# Reading an antibody interface on a Weissella protein

A lone tryptophan, the only one in the target sequence, sits in a largely helical site on UPF0342 protein IV68_GL000114 from Weissella. The binder is an antibody Fv. All structures and outcomes here are computed, not measured by experiment.

Target: MVNIFDNVNAVATDLRETPQFKNLAEALKQVRANEEANTLFTNFQKAQYALNQAIQSGQEPEEAQMKEWQTIASDMEKFDELKRLMESEQALNQLLTQINNTITQPISELYAQK

Starting antibody: VH: QVQLVQSGAEVKKPGSSVKVSCKASGGTFRPFSVSWVRQAPGQGLEWMGWIHPIYGWTNYAQKFQGRVIITADESSNTAYMELNSLKSEDTAVYYCAKQYGLLLQIAHKLEPSPFNIWGQGTMVTVSS VL: DIVLTQTPLSLPVSLGDQASISCRSSQSLLLNNGNDSLHWYLQKPGQSPKLLIYKVSKRHSGVPDRFSGSGSGTDFTLKISRVEAEDLGVYFCSQIGLNWTATFGAGTKLELK

Computed backbone of the complex, before any changes:
Amino acid sequence: MVNIFDNVNAVATDLRETPQFKNLAEALKQVRANEEANTLFTNFQKAQYALNQAIQSGQEPEEAQMKEWQTIASDMEKFDELKRLMESEQALNQLLTQINNTITQPISELYAQK
Amino acid sequence: QVQLVQSGAEVKKPGSSVKVSCKASGGTFRPFSVSWVRQAPGQGLEWMGWIHPIYGWTNYAQKFQGRVIITADESSNTAYMELNSLKSEDTAVYYCAKQYGLLLQIAHKLEPSPFNIWGQGTMVTVSS
Amino acid sequence: DIVLTQTPLSLPVSLGDQASISCRSSQSLLLNNGNDSLHWYLQKPGQSPKLLIYKVSKRHSGVPDRFSGSGSGTDFTLKISRVEAEDLGVYFCSQIGLNWTATFGAGTKLELK
Repeated sequence: MVNIFDNVNAVATDLRETPQFKNLAEALKQVRANEEANTLFTNFQKAQYALNQAIQSGQEPEEAQMKEWQTIASDMEKFDELKRLMESEQALNQLLTQINNTITQPISELYAQK
Repeated sequence: QVQLVQSGAEVKKPGSSVKVSCKASGGTFRPFSVSWVRQAPGQGLEWMGWIHPIYGWTNYAQKFQGRVIITADESSNTAYMELNSLKSEDTAVYYCAKQYGLLLQIAHKLEPSPFNIWGQGTMVTVSS
Repeated sequence: DIVLTQTPLSLPVSLGDQASISCRSSQSLLLNNGNDSLHWYLQKPGQSPKLLIYKVSKRHSGVPDRFSGSGSGTDFTLKISRVEAEDLGVYFCSQIGLNWTATFGAGTKLELK
């Protein structure tokens, strides 16, 4: 009997060897090694947590919160480490989406049959 | 409070291109992503693609890959959708719609927001 | 890609009727935080779509409480307890994926008999 989680664990192991995962890991390391970049990144995460909480609760975020988020996000563009971090996070998210699409394709094929 | 105002209707010949604009007013363009959705006459909604204005990331529906170009100009709070190599089946109303466009989607386990504000639509007619 | 199947495609009603619209997803829409990423839009005649219900059951600002959403995983329902003339139009279910890709159901036209 096939245990689907043996293959899932193998995928998780292989994920660590992808360029997307390695690039994210290196970008995080470089951000943490640059005190100014790391402080800005920390402030951004705090601003985004607050903004996202308002969005998910159905509350309209305050204009000041949105401007703060935008200002910090723009300041992060000044640091190559942070630009690489954002790009690598996006690339890994796209890889995870592709993996999910591949896994679920047989289900989509069932609904597409006529 | 934020409104999306689109450019006016266009009539185009097959093989040409169209570029539709979508301007945000009554607020700032960020932190919003903009999607483009079309609706052929009497048909449903078809998502075309999207842009994140901070880094210019785009994602296009496979059907439109290679024909659609979505851009944004932060200084004017305007997004653009250009559709090339027009065919008669591209006759549709084209909508822009906004959603919150945040960063760090994996780290913060973000869920995408719904389209909470839509533009008024731009009719594009493709005929000989 | 996720497929959203709406039923019925046309729903003739009399004013004051209850209405029920189904949306079925080809895969679970449940997110890691326990929320389902399914939304409902209403497009009235001659207008652009407007957000009606988000995250399955949450009414958007200004939406009357006669609208309710329910469901989880793959099966979702929008109900209107007493249809009014302003409720006529086409209802779309939708989801937005983690890669910002959006999917719409084909729509359900709510119309007078």

Numbering runs sequentially along each chain. Antibody residues are marked heavy-chain or light-chain, and all others belong to the target. Each design is built on and compared with the incumbent, the best design so far.

## 1. Heavy-chain Leu110Tyr

Q: Heavy-chain Leu110, in CDR-H3, packs against target Asn52. Is predicted binding up, down or flat after Leu110Tyr?

A: Down. The tyrosine touches Gln48 as well as Asn52, but heavy-chain His108 loses its hydrogen bond to Gln48, and heavy-chain Leu102 and Leu104 lose packing on Trp69 and Gln45, respectively. The larger ring may crowd its own loop.

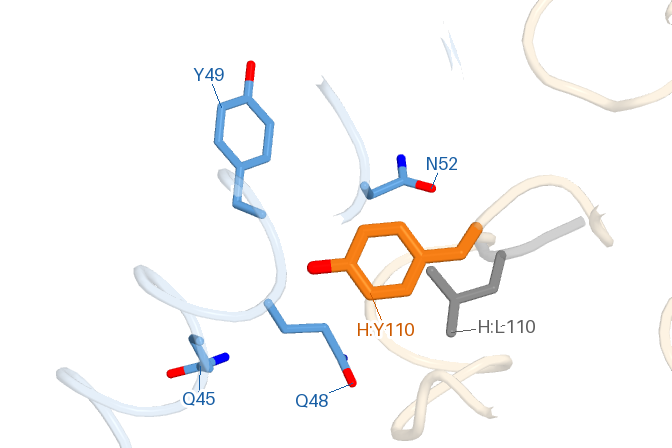
Heavy-chain Leu110Tyr near Gln48 and Asn52, with the old side chain gray, the new one orange and target residues blue. Throughout, dashed lines are the polar contacts of just the one model drawn; some don't hold up in repeat predictions, and the text doesn't count them.

## 2. Light-chain Lys55Arg + Asn99Tyr

Q: Light-chain Lys55 (CDR-L2) hydrogen-bonds to target Gln56, and light-chain Asn99 (CDR-L3) rests on Thr97. Determine whether predicted binding rises after Lys55Arg + Asn99Tyr.

A: No, it falls. The arginine bonds to the Gln56 backbone, while the tyrosine bonds to the Gln90 backbone and lies across Gln90, Asn93 and Thr97. However, hydrogen bonds from heavy-chain His108 to Gln45 and light-chain Leu98 to Asn93 disappear. Those losses may outweigh the gains, though neither substitution can be singled out.

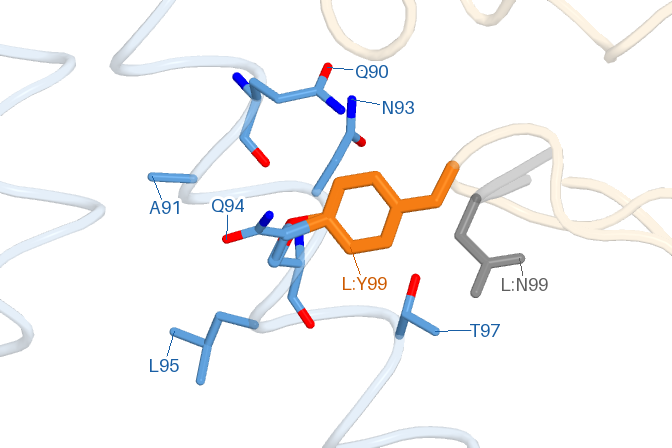
Light-chain Asn99Tyr near target Gln90, Asn93 and Thr97.

## 3. Heavy-chain Trp57Thr + Ser113Leu

Q: Heavy-chain Trp57 (CDR-H2) covers target Met86, Glu87 and Gln90, while heavy-chain Ser113 (CDR-H3) grazes Ile55. Does Trp57Thr + Ser113Leu favour predicted binding or disfavour it?

A: It disfavours it. The leucine packs on Ile55 and Gln56, but the threonine offers only a hydrogen bond to Gln90. Losing the broad indole surface is a plausible cause, although the pairing leaves this unproven.

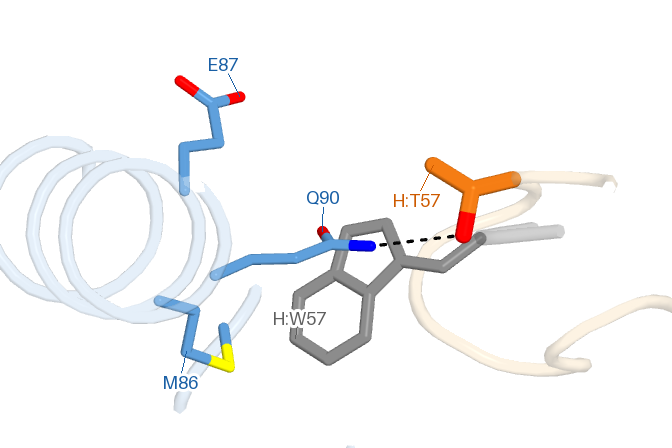
Heavy-chain Trp57Thr near target Met86, Glu87 and Gln90.

## 4. Heavy-chain Tyr100Lys + Ile106His

Q: In CDR-H3, heavy-chain Tyr100 packs on target Ile55 and Pro61 and hydrogen-bonds to Glu60. Heavy-chain Ile106 nestles against Glu89, Leu92, Asn93 and Leu96, its backbone bonded to Glu89. Does Tyr100Lys + Ile106His cost us any predicted binding?

A: Yes, a great deal. The complex can no longer be modelled reliably. Both substitutions bring polar groups to nonpolar contacts, so either could be responsible.

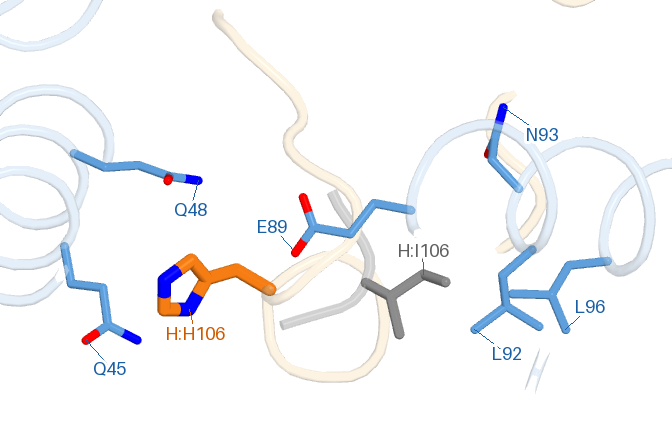
Heavy-chain Ile106His near target Glu89, Leu92, Asn93 and Leu96.

## 5. Light-chain Lys55Asn

Q: Light-chain Lys55 reaches from CDR-L2 to hydrogen-bond with target Gln56. Does Lys55Asn weaken predicted binding?

A: Yes, it does. The asparagine makes no lasting contact with the target, probably because it is too short to span the gap.

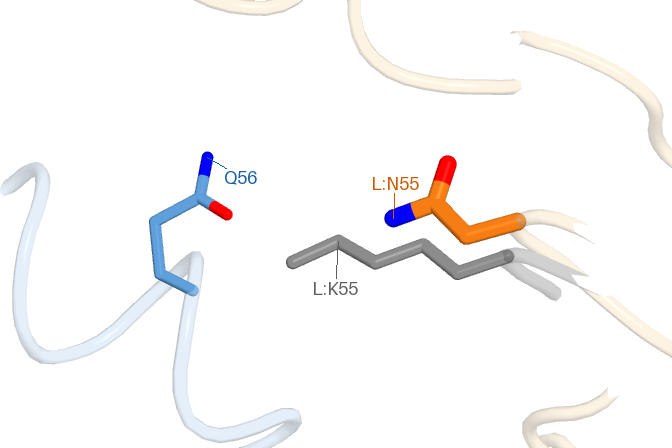
Light-chain Lys55Asn near target Gln56.

## 6. Heavy-chain Thr28Ser

Q: Heavy-chain Thr28, in CDR-H1, only brushes target Glu63 and Gln70. Is predicted binding up, down or flat after Thr28Ser?

A: Flat, and the incumbent stays. Serine still skims Gln70, and the missing methyl group apparently contributed little.

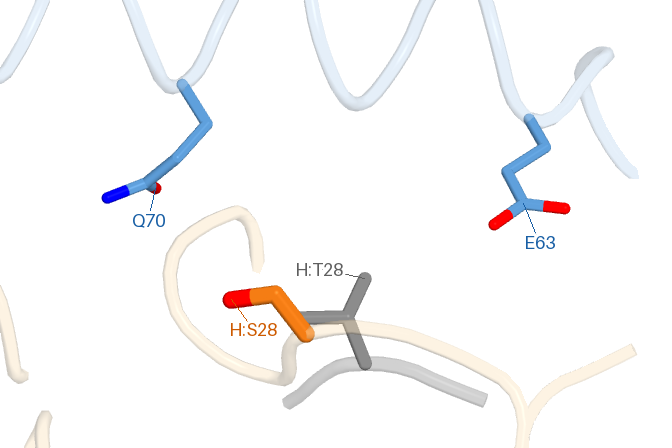
Heavy-chain Thr28Ser near target Glu63 and Gln70.

## 7. Heavy-chain Ile106Asn

Q: Heavy-chain Ile106 lies against target Leu92 and Leu96, along with Glu89 and Asn93. Determine whether predicted binding rises after Ile106Asn.

A: No, it falls sharply, and no dependable pose emerges. Asparagine is similar in size to isoleucine, but its amide is costly to strip of water and press against leucines. This position appears to need a hydrophobic side chain.

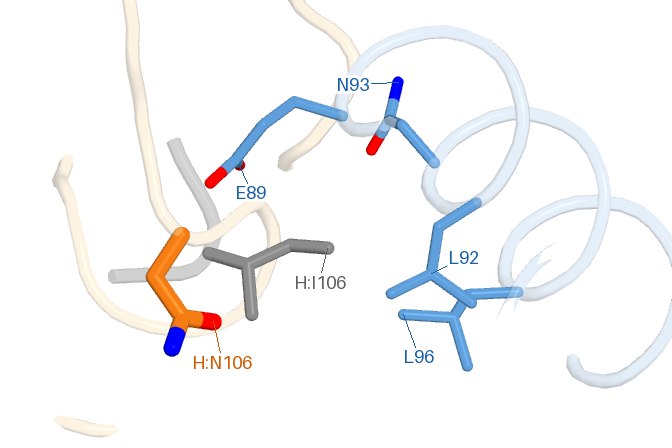
Heavy-chain Ile106Asn near target Glu89, Leu92, Asn93 and Leu96.

## 8. Heavy-chain Gln105Lys + light-chain Lys55Gln

Q: Heavy-chain Gln105 (CDR-H3) hydrogen-bonds to target Asn93 and, through its backbone, to Glu89. Light-chain Lys55 bonds to Gln56. Does Gln105Lys + Lys55Gln favour predicted binding or disfavour it?

A: It strongly disfavours it, leaving the antibody's placement uncertain. Lysine cannot both donate and accept hydrogen bonds as the glutamine amide can, and the light-chain change shortens the reach toward Gln56. Their separate effects are unknown.

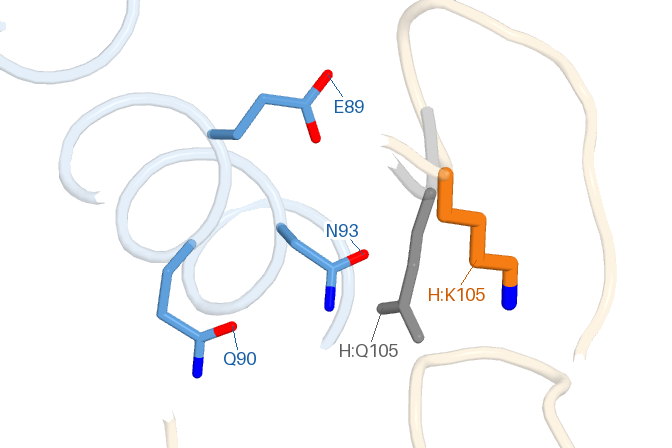
Heavy-chain Gln105Lys near target Glu89, Gln90 and Asn93.

## 9. Heavy-chain Tyr55Ile + light-chain Leu98Tyr

Q: Heavy-chain Tyr55 (CDR-H2) packs on target Glu77 and Met86. The backbone of light-chain Leu98 (CDR-L3) hydrogen-bonds to Asn93. Does Tyr55Ile + Leu98Tyr cost us any predicted binding?

A: Yes, the loss is large. The isoleucine retains only Met86, and the new light-chain tyrosine has no stable hold on the target. The lost ring, the lost hydrogen bond or both may account for the drop.

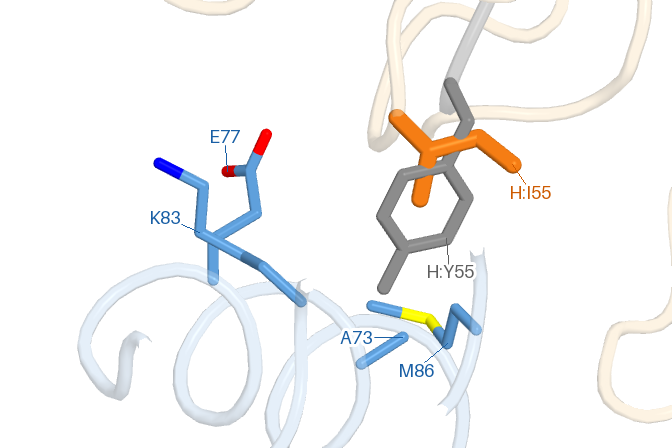
Heavy-chain Tyr55Ile near target Glu77, Lys83 and Met86.

## 10. Heavy-chain Tyr100Phe

Q: Heavy-chain Tyr100 sets its ring against target Ile55 and Pro61 and hydrogen-bonds to Glu60. Does Tyr100Phe weaken predicted binding?

A: Yes, it does. Phenylalanine preserves the ring packing but loses the Glu60 bond, suggesting that the hydroxyl is useful in this setting.

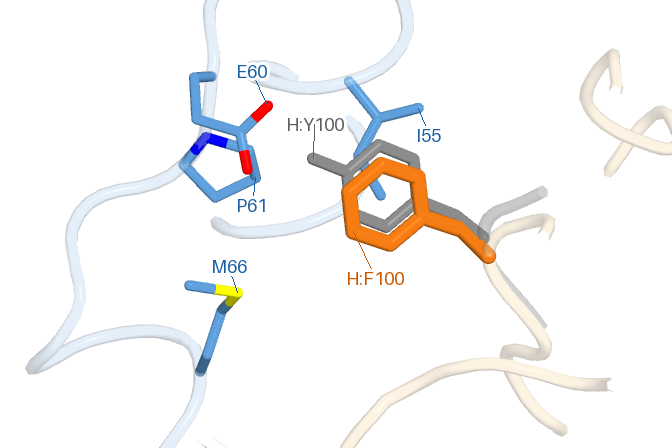
Heavy-chain Tyr100Phe near target Ile55, Glu60 and Pro61.

## 11. Heavy-chain Gln105His

Q: Heavy-chain Gln105 makes hydrogen bonds with target Glu89 and Asn93. Is predicted binding up, down or flat after Gln105His?

A: Far down, with no trustworthy pose. Histidine can hydrogen-bond, but its rigid ring probably cannot reproduce the reach and geometry of glutamine. One substitution here is enough to unsettle the modelled complex.

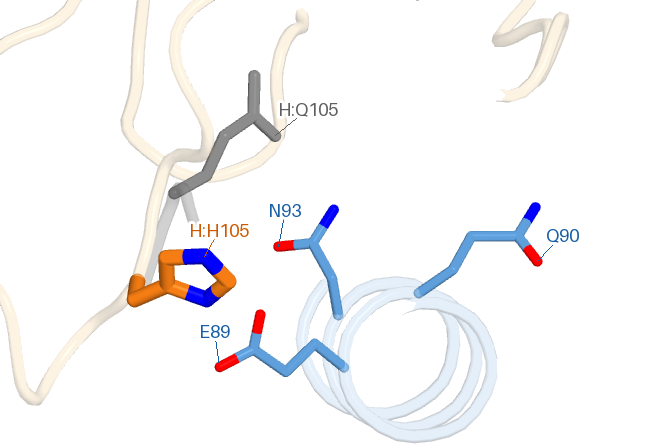
Heavy-chain Gln105His near target Glu89, Gln90 and Asn93.

## 12. Heavy-chain Ile106Ser

Q: Heavy-chain Ile106 fills the space beside target Leu92 and Leu96. Determine whether predicted binding rises after Ile106Ser.

A: No, it falls steeply, and the binding mode becomes unclear. Small, polar serine would leave the leucines poorly covered. Together with the histidine and asparagine designs, this points to a need for nonpolar bulk.

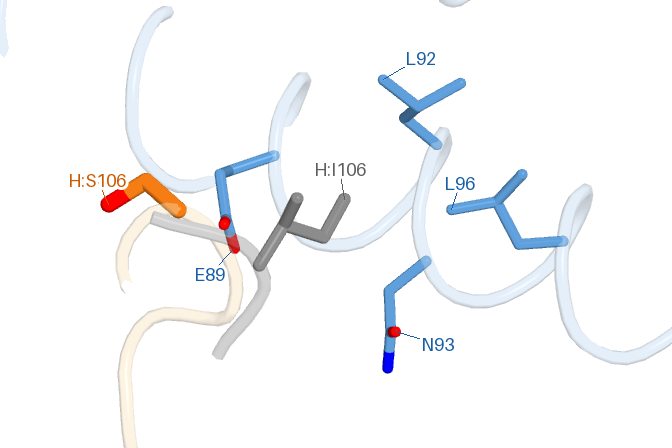
Heavy-chain Ile106Ser, overlaid on the earlier design's pose, near target Glu89, Leu92, Asn93 and Leu96.

## 13. Heavy-chain Leu102Phe + Ser113Leu

Q: In CDR-H3, heavy-chain Leu102 sits among target Gln48, Asn52 and Trp69, and heavy-chain Ser113 just reaches Ile55. Does Leu102Phe + Ser113Leu favour predicted binding or disfavour it?

A: It heavily disfavours it, and the model settles on no convincing pose. Design 3 keeps a pose with Ser113Leu, so suspicion falls on a phenylalanine too bulky for the space beside Trp69. Neither substitution is tested alone, however.

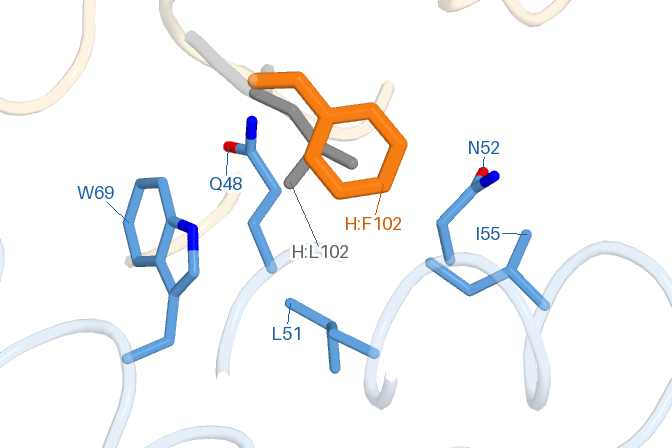
Heavy-chain Leu102Phe near target Gln48, Asn52 and Trp69.

## 14. Heavy-chain Thr28Tyr

Q: Heavy-chain Thr28 makes only glancing contact with target Glu63 and Gln70. Does Thr28Tyr cost us any predicted binding?

A: No, it gains binding in the prediction, and this design becomes the incumbent. The tyrosine packs on Glu63 and Met66. Its ring seems to reach surface that threonine and serine are too short to cover.

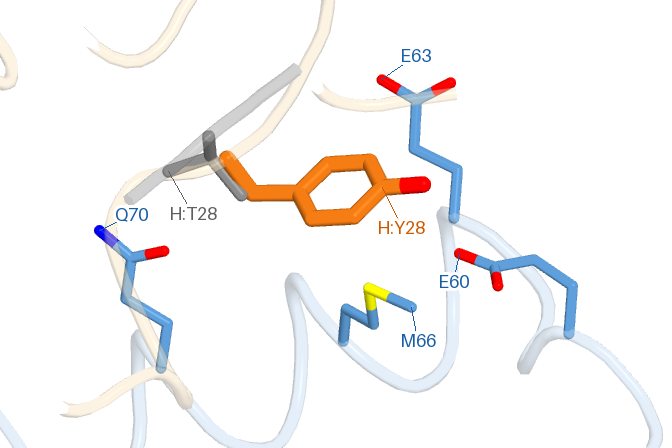
Heavy-chain Thr28Tyr near target Glu63, Met66 and Gln70.

## 15. Heavy-chain Pro31Val + Tyr55Phe

Q: Heavy-chain Pro31 (CDR-H1) rests on target Met66 and Trp69. In the incumbent, heavy-chain Tyr55 touches Glu77, Lys83 and Met86. Does Pro31Val + Tyr55Phe weaken predicted binding?

A: No, it strengthens it, and both substitutions are carried forward. Valine keeps the proline's contacts, while phenylalanine adds packing on Met76 and a backbone hydrogen bond to Glu77. Heavy-chain Ile54 gains contact with Ala73, heavy-chain Leu102 gains Leu51, and heavy-chain Tyr28 bonds to Glu63, although heavy-chain Tyr100 loses its Glu60 bond. A ring without a hydroxyl may settle better between the methionines, but the credit belongs to the pair.

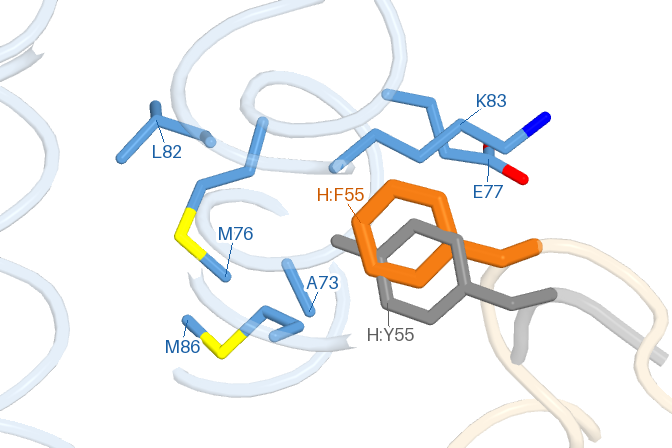
Heavy-chain Tyr55Phe near target Met76, Glu77, Lys83 and Met86.

## 16. Heavy-chain Trp50Tyr + Glu111Asn

Q: In the incumbent, heavy-chain Trp50 (CDR-H2) grazes target Gln90, and heavy-chain Glu111 (CDR-H3) grazes Gln56. Is predicted binding up, down or flat after Trp50Tyr + Glu111Asn?

A: Up, making this the incumbent. Neither new residue contacts the target consistently. Light-chain Asn32 gains a hydrogen bond to Asn93, while bonds from heavy-chain Tyr28 to Glu63 and light-chain Ser28 to Ser108 are lost. The contacts do not explain the gain.

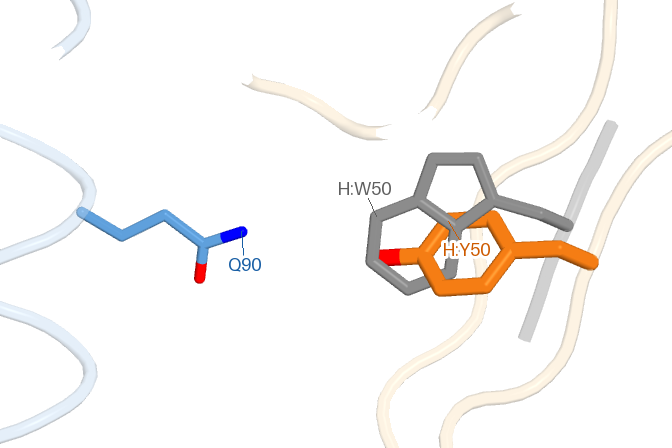
Heavy-chain Trp50Tyr near target Gln90.

## 17. Heavy-chain Leu103Phe

Q: Heavy-chain Leu103, in CDR-H3, packs on target Phe44 and Met86, its backbone bonded to Gln48. Determine whether predicted binding rises after Leu103Phe.

A: No, it falls a long way. The ring keeps those contacts and adds Glu89 and Gln90, yet heavy-chain Leu102 loses Trp69, heavy-chain Leu104 loses Phe41, and heavy-chain Ile54 loses Glu77. The extra bulk probably wedges its neighbours out of place.

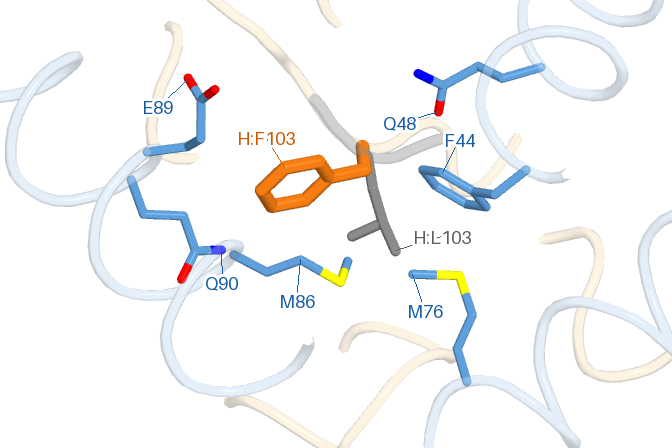
Heavy-chain Leu103Phe near target Phe44, Met86, Glu89 and Gln90.

## The best design

Design 16 is the best overall, with a confidently modelled interface and predicted binding far above that of the starting antibody. It carries heavy-chain Thr28Tyr + Pro31Val + Trp50Tyr + Tyr55Phe + Glu111Asn, and its light chain is unchanged.

Final antibody: VH: QVQLVQSGAEVKKPGSSVKVSCKASGGYFRVFSVSWVRQAPGQGLEWMGYIHPIFGWTNYAQKFQGRVIITADESSNTAYMELNSLKSEDTAVYYCAKQYGLLLQIAHKLNPSPFNIWGQGTMVTVSS VL: DIVLTQTPLSLPVSLGDQASISCRSSQSLLLNNGNDSLHWYLQKPGQSPKLLIYKVSKRHSGVPDRFSGSGSGTDFTLKISRVEAEDLGVYFCSQIGLNWTATFGAGTKLELK

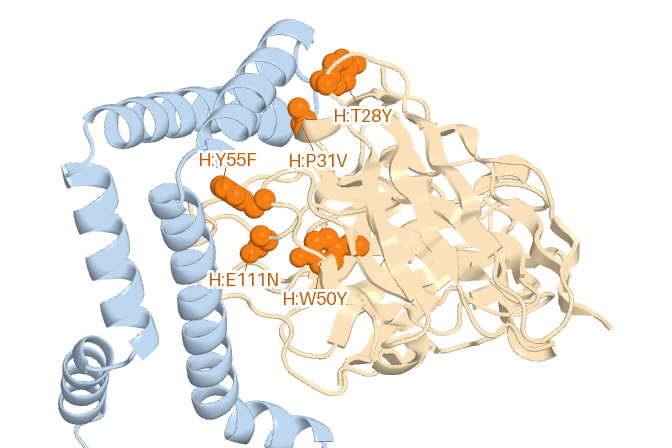
The final complex, with the target pale blue, the antibody pale orange and side chains that differ from the start shown as orange spheres.

## What this target wants

The predictions favour a closely fitted CDR-H3. Heavy-chain Leu102, Leu103 and Leu104 cover target Trp69, Phe44, Phe41 and Met86, and heavy-chain Ile106 supplies nonpolar bulk against Leu92 and Leu96. Heavy-chain Gln105 bonds to Asn93, heavy-chain His108 to Gln45 and Gln48, and the loop backbone to Glu89.

Around this core, the predictions favour aromatic rings: heavy-chain Tyr28 against Glu63 and Met66, heavy-chain Tyr100 against Ile55 and Pro61 and, on the evidence of paired substitutions, heavy-chain Phe55 and Trp57 around Met86. Heavy-chain Arg30 keeps a salt bridge with Glu77 from start to finish, though it is never varied.

The predictions argue against polar residues at heavy-chain 106, replacing heavy-chain Gln105, shortening light-chain Lys55, and larger rings at heavy-chain 103, 110 and probably 102. Added bulk looks most useful where it reaches uncovered surface without disturbing its neighbours.